Client: The target is coenzyme F420 hydrogenase subunit delta.

Target sequence: MEYVPDYYNKDLLILGVGNPLFGDDGFGPAVAEELSCRGRVPSFSAVLDVGTGVREILFDLIISPKRPKEIVIVDALDCGREPGEVFKVRVDEVPSLKSHDFSLHLAPSLNLLQELRDNSGVRVTILAAQPEIIPEIVTAGLSEPIRKAVKETADYIEASFFKRI

Starting binder sequence: GMAEFRRRYAVLRDMFRQMFESNNPAAQIVPLASELLRESRALLKEMREGGASPALQIKLERVITAAEKVHGRNEEKDREYRANGGKDPSQ

This is the structural model for those sequences.
């Protein structure tokens, strides 16, 4: 019997990316948890904490016969901005951002995101927050600017992606 | 057996994923995609004859379908590159 995860049938996927064991790298998972706890995710959408496994999900979507119309990648991204600043990044703009380090999660995923957008008919949005600290050793916990950014990003997702009446 | 079929599927699937994660030009992708398709089609034939689960066969069929699209568009890119005197027309 074929197993197909339920999120393949959703029009919109919100994918929280990162590792909560490493400070502000937990931003994406924290947004996913915030949206889930609010209890207002519409039936056409799914919110997933994908942790560090985003590449597997993206590739599964590329080879799937059913795909969402839109995915929103939520990740901490060092673009030299004010800590806690929330910003939208187009996939095409990522290679031109020369003032930042790419996160380990995003760099190997970029080509998969481009494939989804260009050849699979999926709209791709990257919502990022500028981290304050991503430690090199296990240190759980979000910085104060990123804790505020979690709520701001959840508000933005509800207003801009969930409010499609 | 099923475990061997799953292992061989995983190898081909990972090979295909790596083609997206590498920054190879179309001329290098075309032969890689051709080899992937040849091996994947041979494995699918073995799976059908050996009674592999329908779910695993469907997974491999999806890889084949996606790889056919990648092969075709990279053949087109390579053809355009050769026609443009070895310059990428998008650059």
């Amino acid at each position: 019997m074929e197993y197909v995860p339920d999120y393949y049938n959703k029009d919109l996927l919100i994918l929280g990316v990162g590792n909560p064991l490493f400070g502000d790298d937990g931003f994406g998972p924290a947004v996913a948890e915030e949206l889930s706890c609010r209890g207002r995710v519409p039936s056409f959408s799914a919110v997933l904490d994908v942790g560090t496994g985003v590449r597997e999900i993206l590739f599964d979507l590329i080879i799937s016969p059913k795909r969402p119309k839109e995915i929103v990648i939520v990740d901490a991204l060092d673009c030299g901005r004010e800590p806690g600043e929330v910003f939208k990044v187009r996939v095409d703009e990522v290679p031109s951002l020369k003032s930042h380090d790419f996160s380990l999660h995003l760099a190997p995923s970029l080509n998969l995101l481009q494939e989804l957008r260009d050849n699979s008919g999926v709209r791709v949005t990257i919502l990022a927050a500028q981290p304050e600290i991503i430690p090199e050793i296990v240190t759980a916990g979000l910085s104060e600017p990123i804790r505020k950014a979690v709520k701001e990003t959840a508000d933005y997702i509800e207003a801009s992606f969930f409010k499609r009446i | 057996g099923m475990a061997e079929f799953r292992r061989r599927y995983a190898v081909l699937r990972d090979m295909f994923r790596q083609m997206f994660e590498s920054n190879n030009p179309a001329a290098q992708i075309v032969p890689l995609a051709s080899e992937l398709l040849r091996e994947s089609r041979a494995l699918l034939k073995e799976m059908r004859e050996g009674g592999a689960s329908p779910a695993l066969q469907i997974k491999l069929e999806r890889v084949i379908t996606a790889a056919e699209k990648v092969h075709g568009r990279n053949e087109e890119k390579d053809r355009e590159y050769r026609a443009n005197g070895g310059k990428d027309p998008s650059q």

Consultant: All the structures and binding outcomes here are computed predictions, and none has been measured.

Client: The first round puts F20P and R73E into the binder. Is it true that they would impair recognition of the target?

Consultant: True, predicted recognition is greatly impaired. In the starting binder, Phe20 on helix 1 rests against the target's Phe59, Leu112 and Glu115, while Arg73 on helix 3 forms a salt bridge with that same Glu115. The variant has no reliable docked position. Proline may disrupt the helix and glutamate may repel Glu115, but their effects can't be separated. The start remains the parent sequence, on which the next round builds.

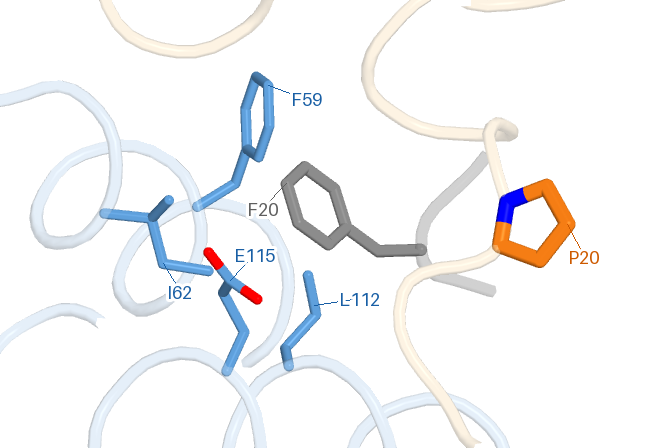
F20P laid onto the parent's pose near target Phe59, Ile62, Leu112 and Glu115, with the old side chain gray, the new one orange and target residues blue. These views use one predicted model apiece and draw its polar contacts as dashes; the text counts only contacts that most of the models share.

Client: How would you characterise the binding outcome of R17N?

Consultant: Predicted binding is essentially unchanged, so the parent sequence stays. The binder's Arg17, on helix 1, pairs with target Glu56 and lies against Phe59. The shorter asparagine only grazes the target's Arg55, Phe59 and Leu112. Elsewhere in the binder, Arg13 loses its salt bridges, Phe20 trades target Phe59 for Asn111, and Phe16 gains target Ile62. These shifts may offset one another.

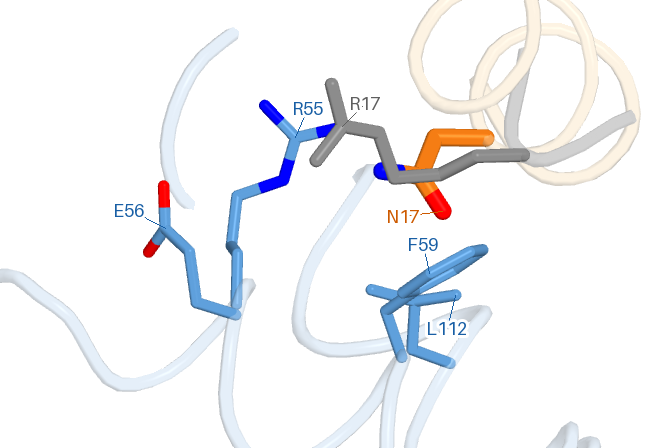
R17N beside target Arg55, Glu56, Phe59 and Leu112.

Client: Where does the variant with E21M and R73T land relative to the parent sequence?

Consultant: Far below it in the predictions. Two salt bridges disappear: binder Glu21, on helix 1, with target Arg55, and binder Arg73 with target Glu115. Neither replacement is charged, and no dependable complex emerges. The charge pairs probably help position the binder, though this round can't apportion the loss.

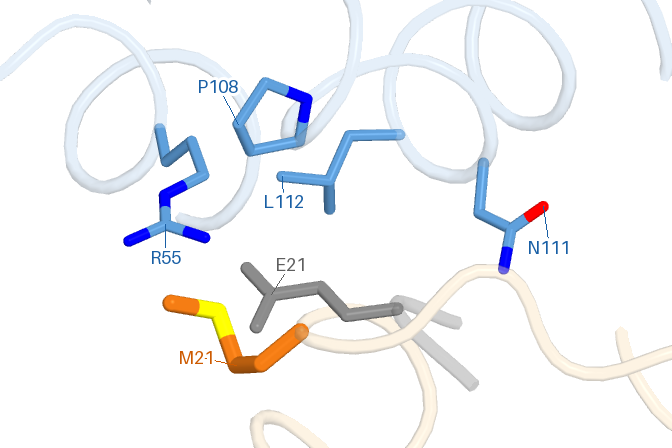
E21M beside target Arg55, Pro108, Asn111 and Leu112.

Client: I only have budget for variants that improve binding. Does F20H qualify?

Consultant: It doesn't; predicted binding drops steeply. The binder's Phe20 sits against the hydrophobic Phe59 and Leu112 of the target, and with histidine there the binder's placement becomes uncertain. Histidine keeps a ring, but its polar nitrogens probably suit this greasy patch poorly.

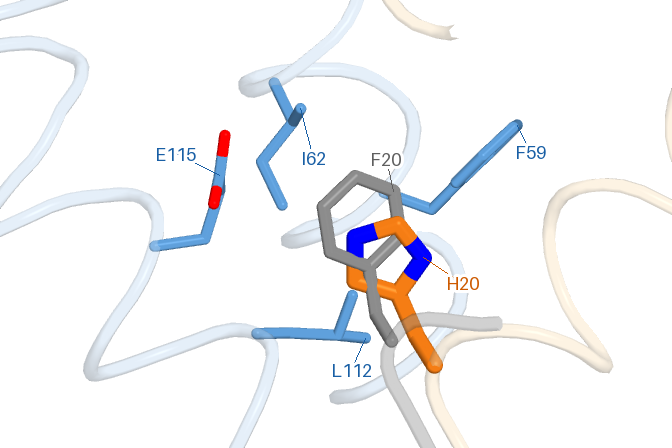
F20H beside target Phe59, Ile62, Leu112 and Glu115.

Client: Should R17N with R73T go into affinity maturation?

Consultant: No; the pair is predicted to undermine binding severely. It removes the binder's salt bridges from Arg17 to target Glu56 and from Arg73 to target Glu115, leaving no trustworthy bound structure. Since R17N alone is tolerated, R73T is the likelier cause, though the two losses could compound.

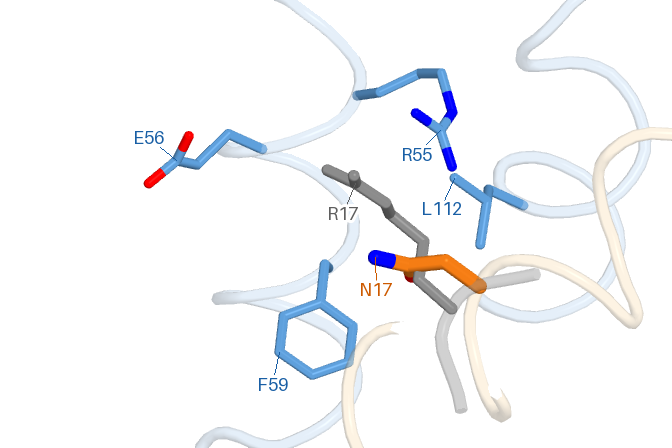
R17N, one of the paired substitutions, beside target Arg55, Glu56, Phe59 and Leu112.

Client: Does F20L strengthen how the binder holds onto the target?

Consultant: Yes, it strengthens predicted binding, and F20L enters the parent sequence. Leucine keeps the target's Phe59 and Leu112, gives up Glu115 and reaches Ile62. The backbone hydrogen bond to target Asn111 passes from binder position 20 to Glu21, which also settles against target Leu112. The smaller nonpolar side chain plausibly fits this patch more snugly.

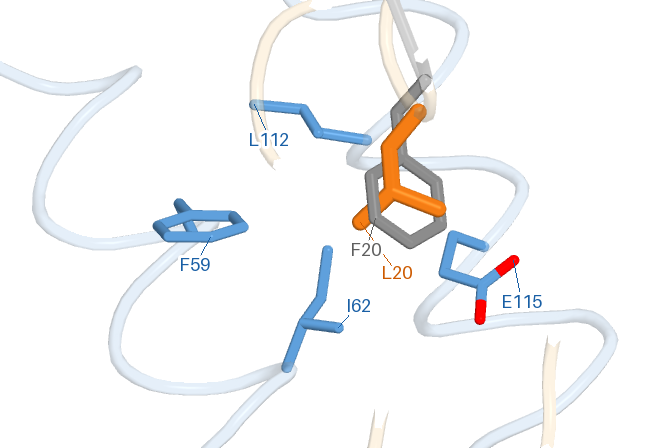
F20L beside target Phe59, Ile62, Leu112 and Glu115.

Client: L20I with E21D would impair recognition of the target. True?

Consultant: True, modelled recognition suffers badly. The parent's Leu20 occupies the hydrophobic patch and its Glu21 pairs with target Arg55, whereas the variant can't be placed with confidence. Both substitutions preserve chemistry, which suggests that geometry matters: isoleucine branches nearer the backbone, and aspartate has less reach. Either or both could be responsible.

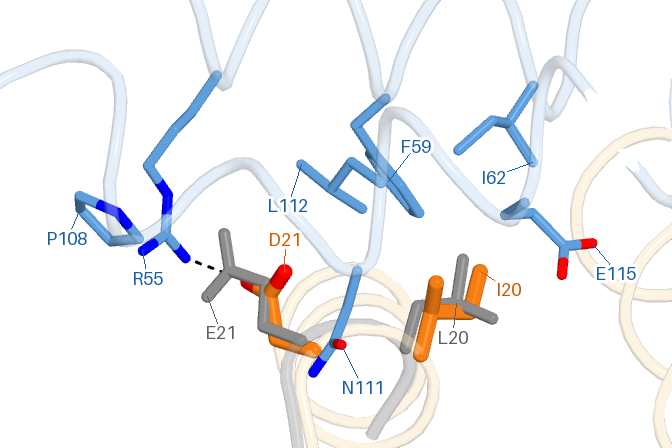
L20I and E21D beside target Arg55, Phe59, Ile62, Pro108, Asn111, Leu112 and Glu115.

Client: Characterise the binding outcome of R13K with A42E.

Consultant: Binding is predicted to be impaired. The binder's Arg13, on helix 1, bridges to both Glu56 and Asp60 of the target and leans on Phe59. Lysine retains Asp60 and Phe59 and adds target Ile63, but loses Glu56. Binder position 42, on helix 2, makes no lasting contact either way. Losing arginine's broad charged group is therefore the likelier explanation, though it isn't isolated.

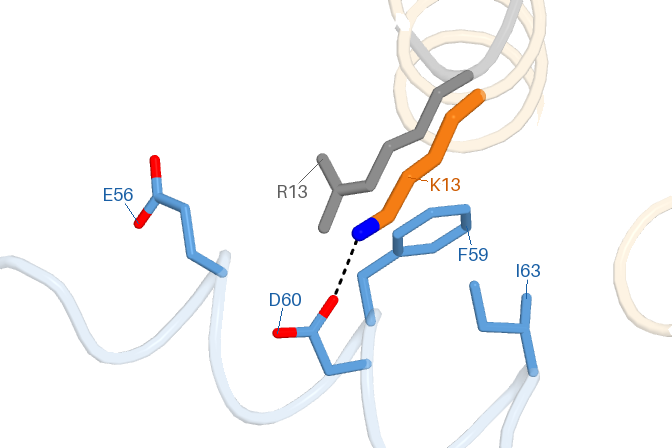
R13K beside target Glu56, Phe59, Asp60 and Ile63.

Client: Where does D14E land relative to the parent sequence?

Consultant: On par in predicted binding, so it isn't adopted in this round. The binder's Asp14, on helix 1, has no stable partner on the target. The longer glutamate approaches target Glu56, a like charge, at no evident cost.

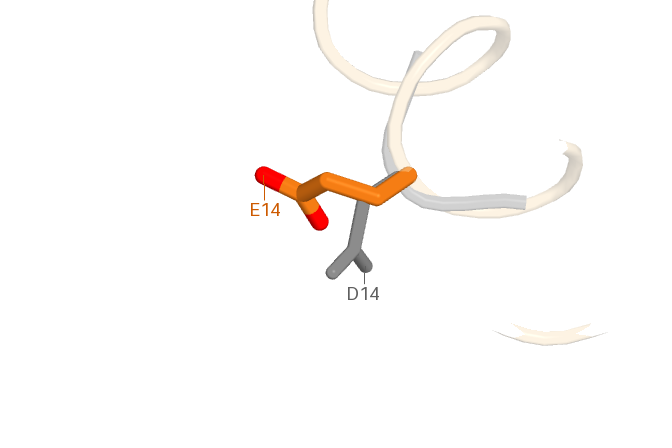
D14E, with no target residue close enough to draw.

Client: Does R73W qualify for my budget?

Consultant: It doesn't; computed binding falls a long way. The binder's Arg73 pairs with target Glu115 and rests against Asn119, and with tryptophan no reliable docking remains. A bulky neutral ring can't supply that salt bridge. This single substitution supports what the earlier pairs suggest, that arginine matters here.

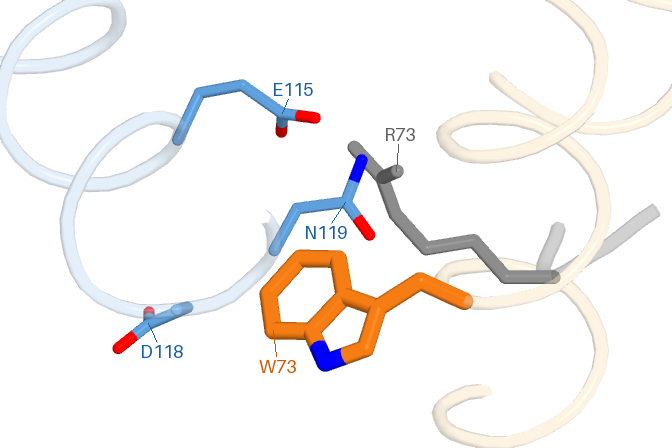
R73W beside target Glu115, Asp118 and Asn119.

Client: Should F16W go into affinity maturation?

Consultant: No; it is expected to weaken binding greatly. The binder's Phe16, on helix 1, lies against both Phe59 and Ile63 of the target. Tryptophan keeps only Phe59, perhaps because its larger ring can't settle into the same space.

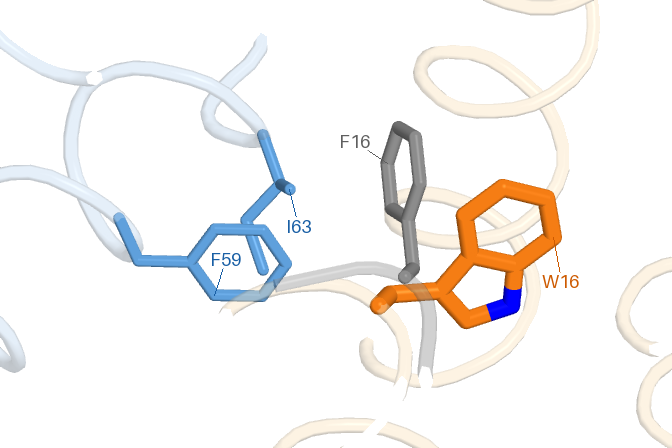
F16W beside target Phe59 and Ile63.

Client: Does R62F strengthen the binder's hold?

Consultant: Yes, the modelled hold is stronger, and R62F joins F20L in the parent sequence. Binder position 62, on helix 3, touches target Pro65 before and after, so the contacts alone don't explain the gain. An aromatic face may suit proline's nonpolar ring better than a flexible, charged arginine does.

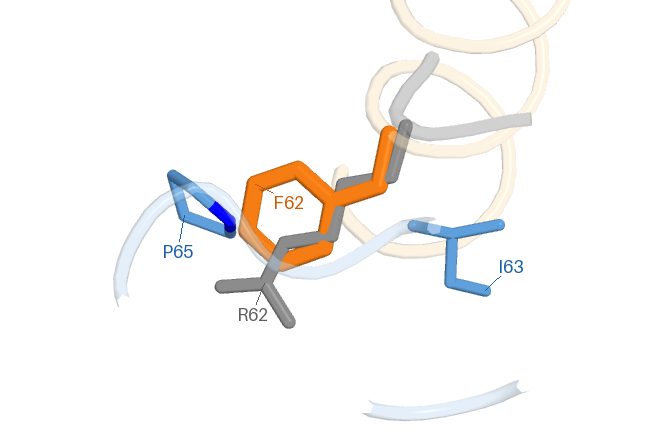
R62F beside target Ile63 and Pro65.

Client: On this new parent sequence, D14E would impair recognition. True?

Consultant: Not true; predicted recognition stays steady, and the parent sequence is kept. Neither aspartate nor glutamate at binder position 14 engages the target consistently here, which fits the neutral outcome.

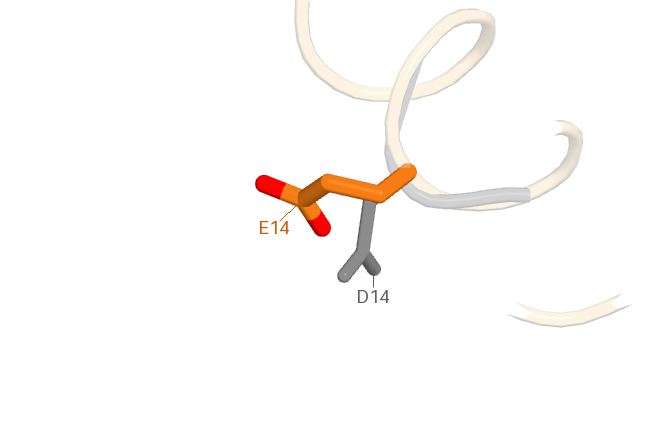
D14E, with no target residue near enough to be shown.

Client: How would you characterise R17H?

Consultant: Predicted binding is severely impaired. The binder's Arg17 pairs with target Glu56 and contacts Phe59, although it sits near the target's positive Arg55. Histidine touches target Phe59 and Leu112 and forms no salt bridge. Asparagine also loses that bridge, on the starting sequence, without a penalty, so the contacts don't fully explain this drop.

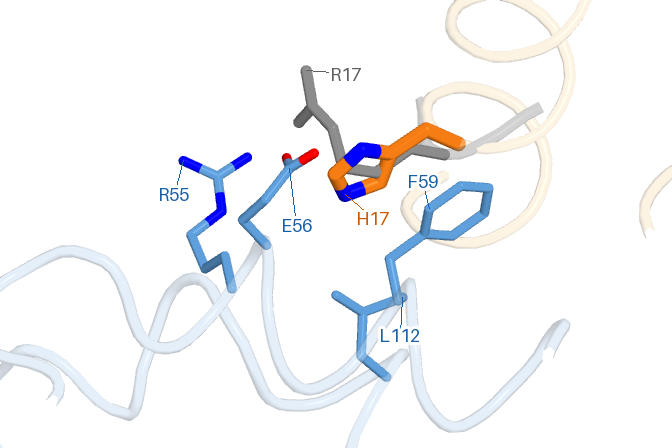
R17H beside target Arg55, Glu56, Phe59 and Leu112.

Client: Where does E21K land against the parent sequence?

Consultant: Far below it, by prediction. The binder's Glu21 pairs with target Arg55, makes a backbone hydrogen bond to Asn111 and touches Leu112. The lysine variant finds no convincing bound arrangement, probably because reversing the charge turns attraction to Arg55 into repulsion.

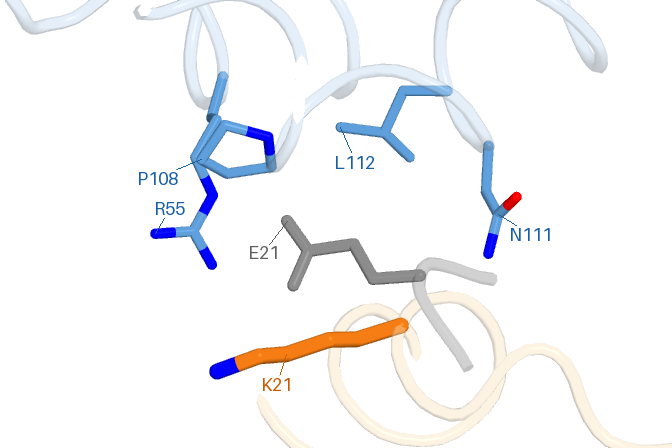
E21K laid onto the parent's pose beside target Arg55, Pro108, Asn111 and Leu112.

Client: Does F16D earn a place in the budget?

Consultant: It doesn't; expected binding goes down sharply. The parent's Phe16 covers the target's Phe59 and Ile63, while the aspartate variant has no well-defined docking. A short, charged side chain is likely costly to bury against two hydrophobic residues.

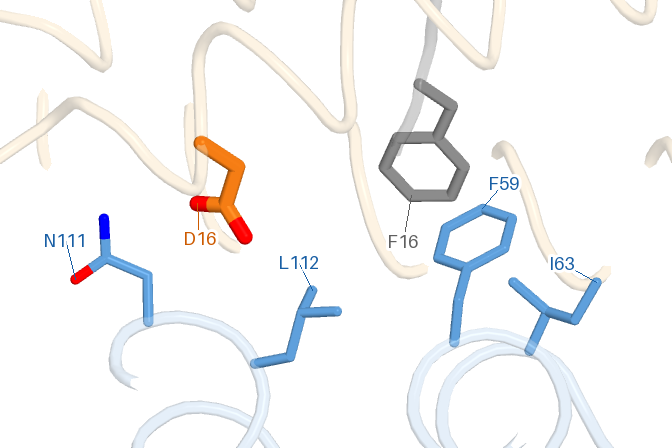
F16D laid onto the parent's pose beside target Phe59, Ile63, Asn111 and Leu112.

Client: With R62F in place, should F16W go into affinity maturation?

Consultant: No; it again undermines predicted binding heavily. Where the binder's Phe16 meets target Phe59 and Ile63, tryptophan merely brushes Phe59. Taken with F16D, this suggests that the site needs a particular size as well as a nonpolar surface.

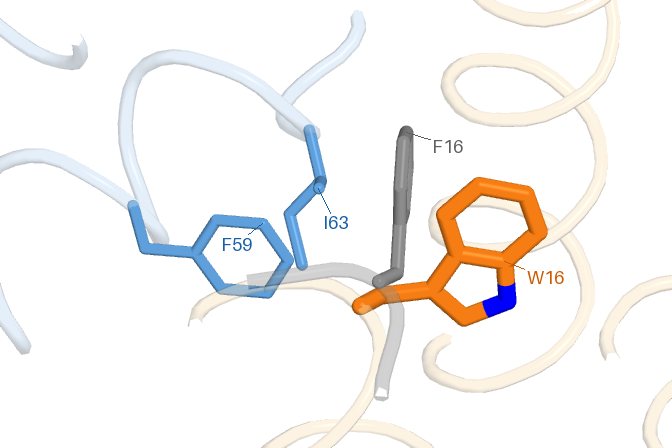
F16W beside target Phe59 and Ile63.

Client: Do D14E and R17M together strengthen the hold on the target?

Consultant: Yes, predicted binding is stronger, and both are kept. The binder's Met17 gives up arginine's salt bridge to target Glu56, but removes a positive charge near Arg55 and lies along Arg55, Glu56 and Phe59. Binder Glu14, unlike the unengaged aspartate, pairs with target Arg55, though it is also near Glu56. The binder's Glu21 and Phe62 gain packing against target Arg55 and Ile63, respectively.

D14E alone is neutral, so R17M appears necessary for the gain. It may act by itself or by freeing target Arg55 to meet the new glutamate; no variant carries it alone.

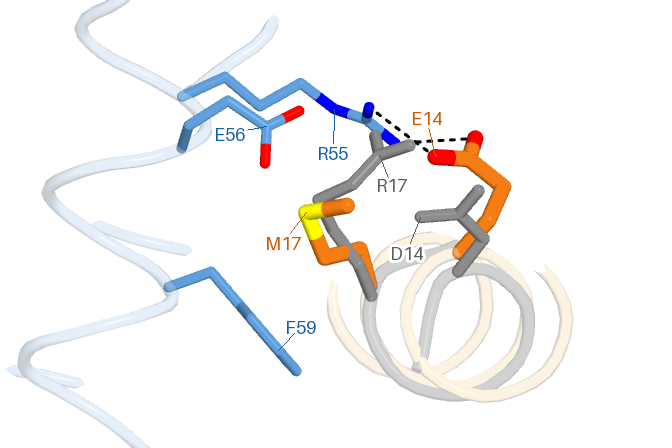
R17M and D14E beside target Arg55, Glu56 and Phe59.

Client: Which design comes out best overall?

Consultant: The one carrying D14E, R17M, F20L and R62F. Its predicted binding is far better than the start's, and its interface is modelled with confidence.

Final binder sequence: GMAEFRRRYAVLREMFMQMLESNNPAAQIVPLASELLRESRALLKEMREGGASPALQIKLEFVITAAEKVHGRNEEKDREYRANGGKDPSQ

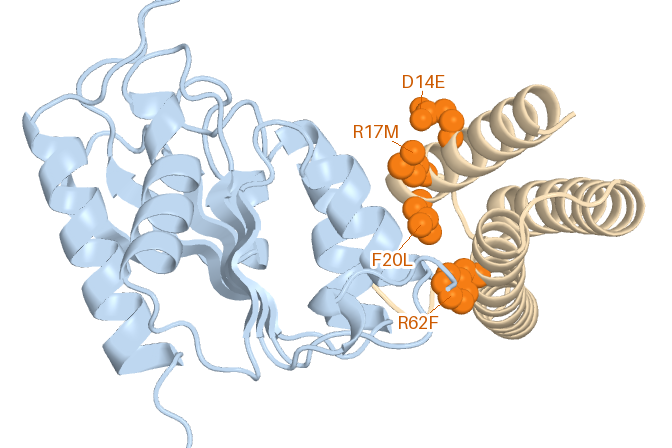
The whole final complex, with the target pale blue, the binder pale orange and the side chains that differ from the start as orange spheres.

Client: So what does this target want from a binder?

Consultant: The predictions favor a closely fitted nonpolar centre over the target's Phe59, Ile62, Ile63 and Leu112. Binder helix 1 supplies it through Phe16 and Leu20, with Met17 alongside when accompanied by Glu14. On helix 3, Phe62 and Ala66 extend the cover across target Ile63, and Phe62 also meets target Pro65.

Around that centre they favor long side chains of complementary charge: binder Arg13 for target Glu56 and Asp60, binder Glu21 for target Arg55, and binder Arg73 for target Glu115.

In the binder, they disfavor tryptophan or aspartate at 16, histidine at 17 or 20, lysine at 21 and tryptophan at 73. Proline at 20, other replacements of Glu21 or Arg73, and even the conservative R13K and L20I also call for caution, although the evidence against them comes only from paired substitutions.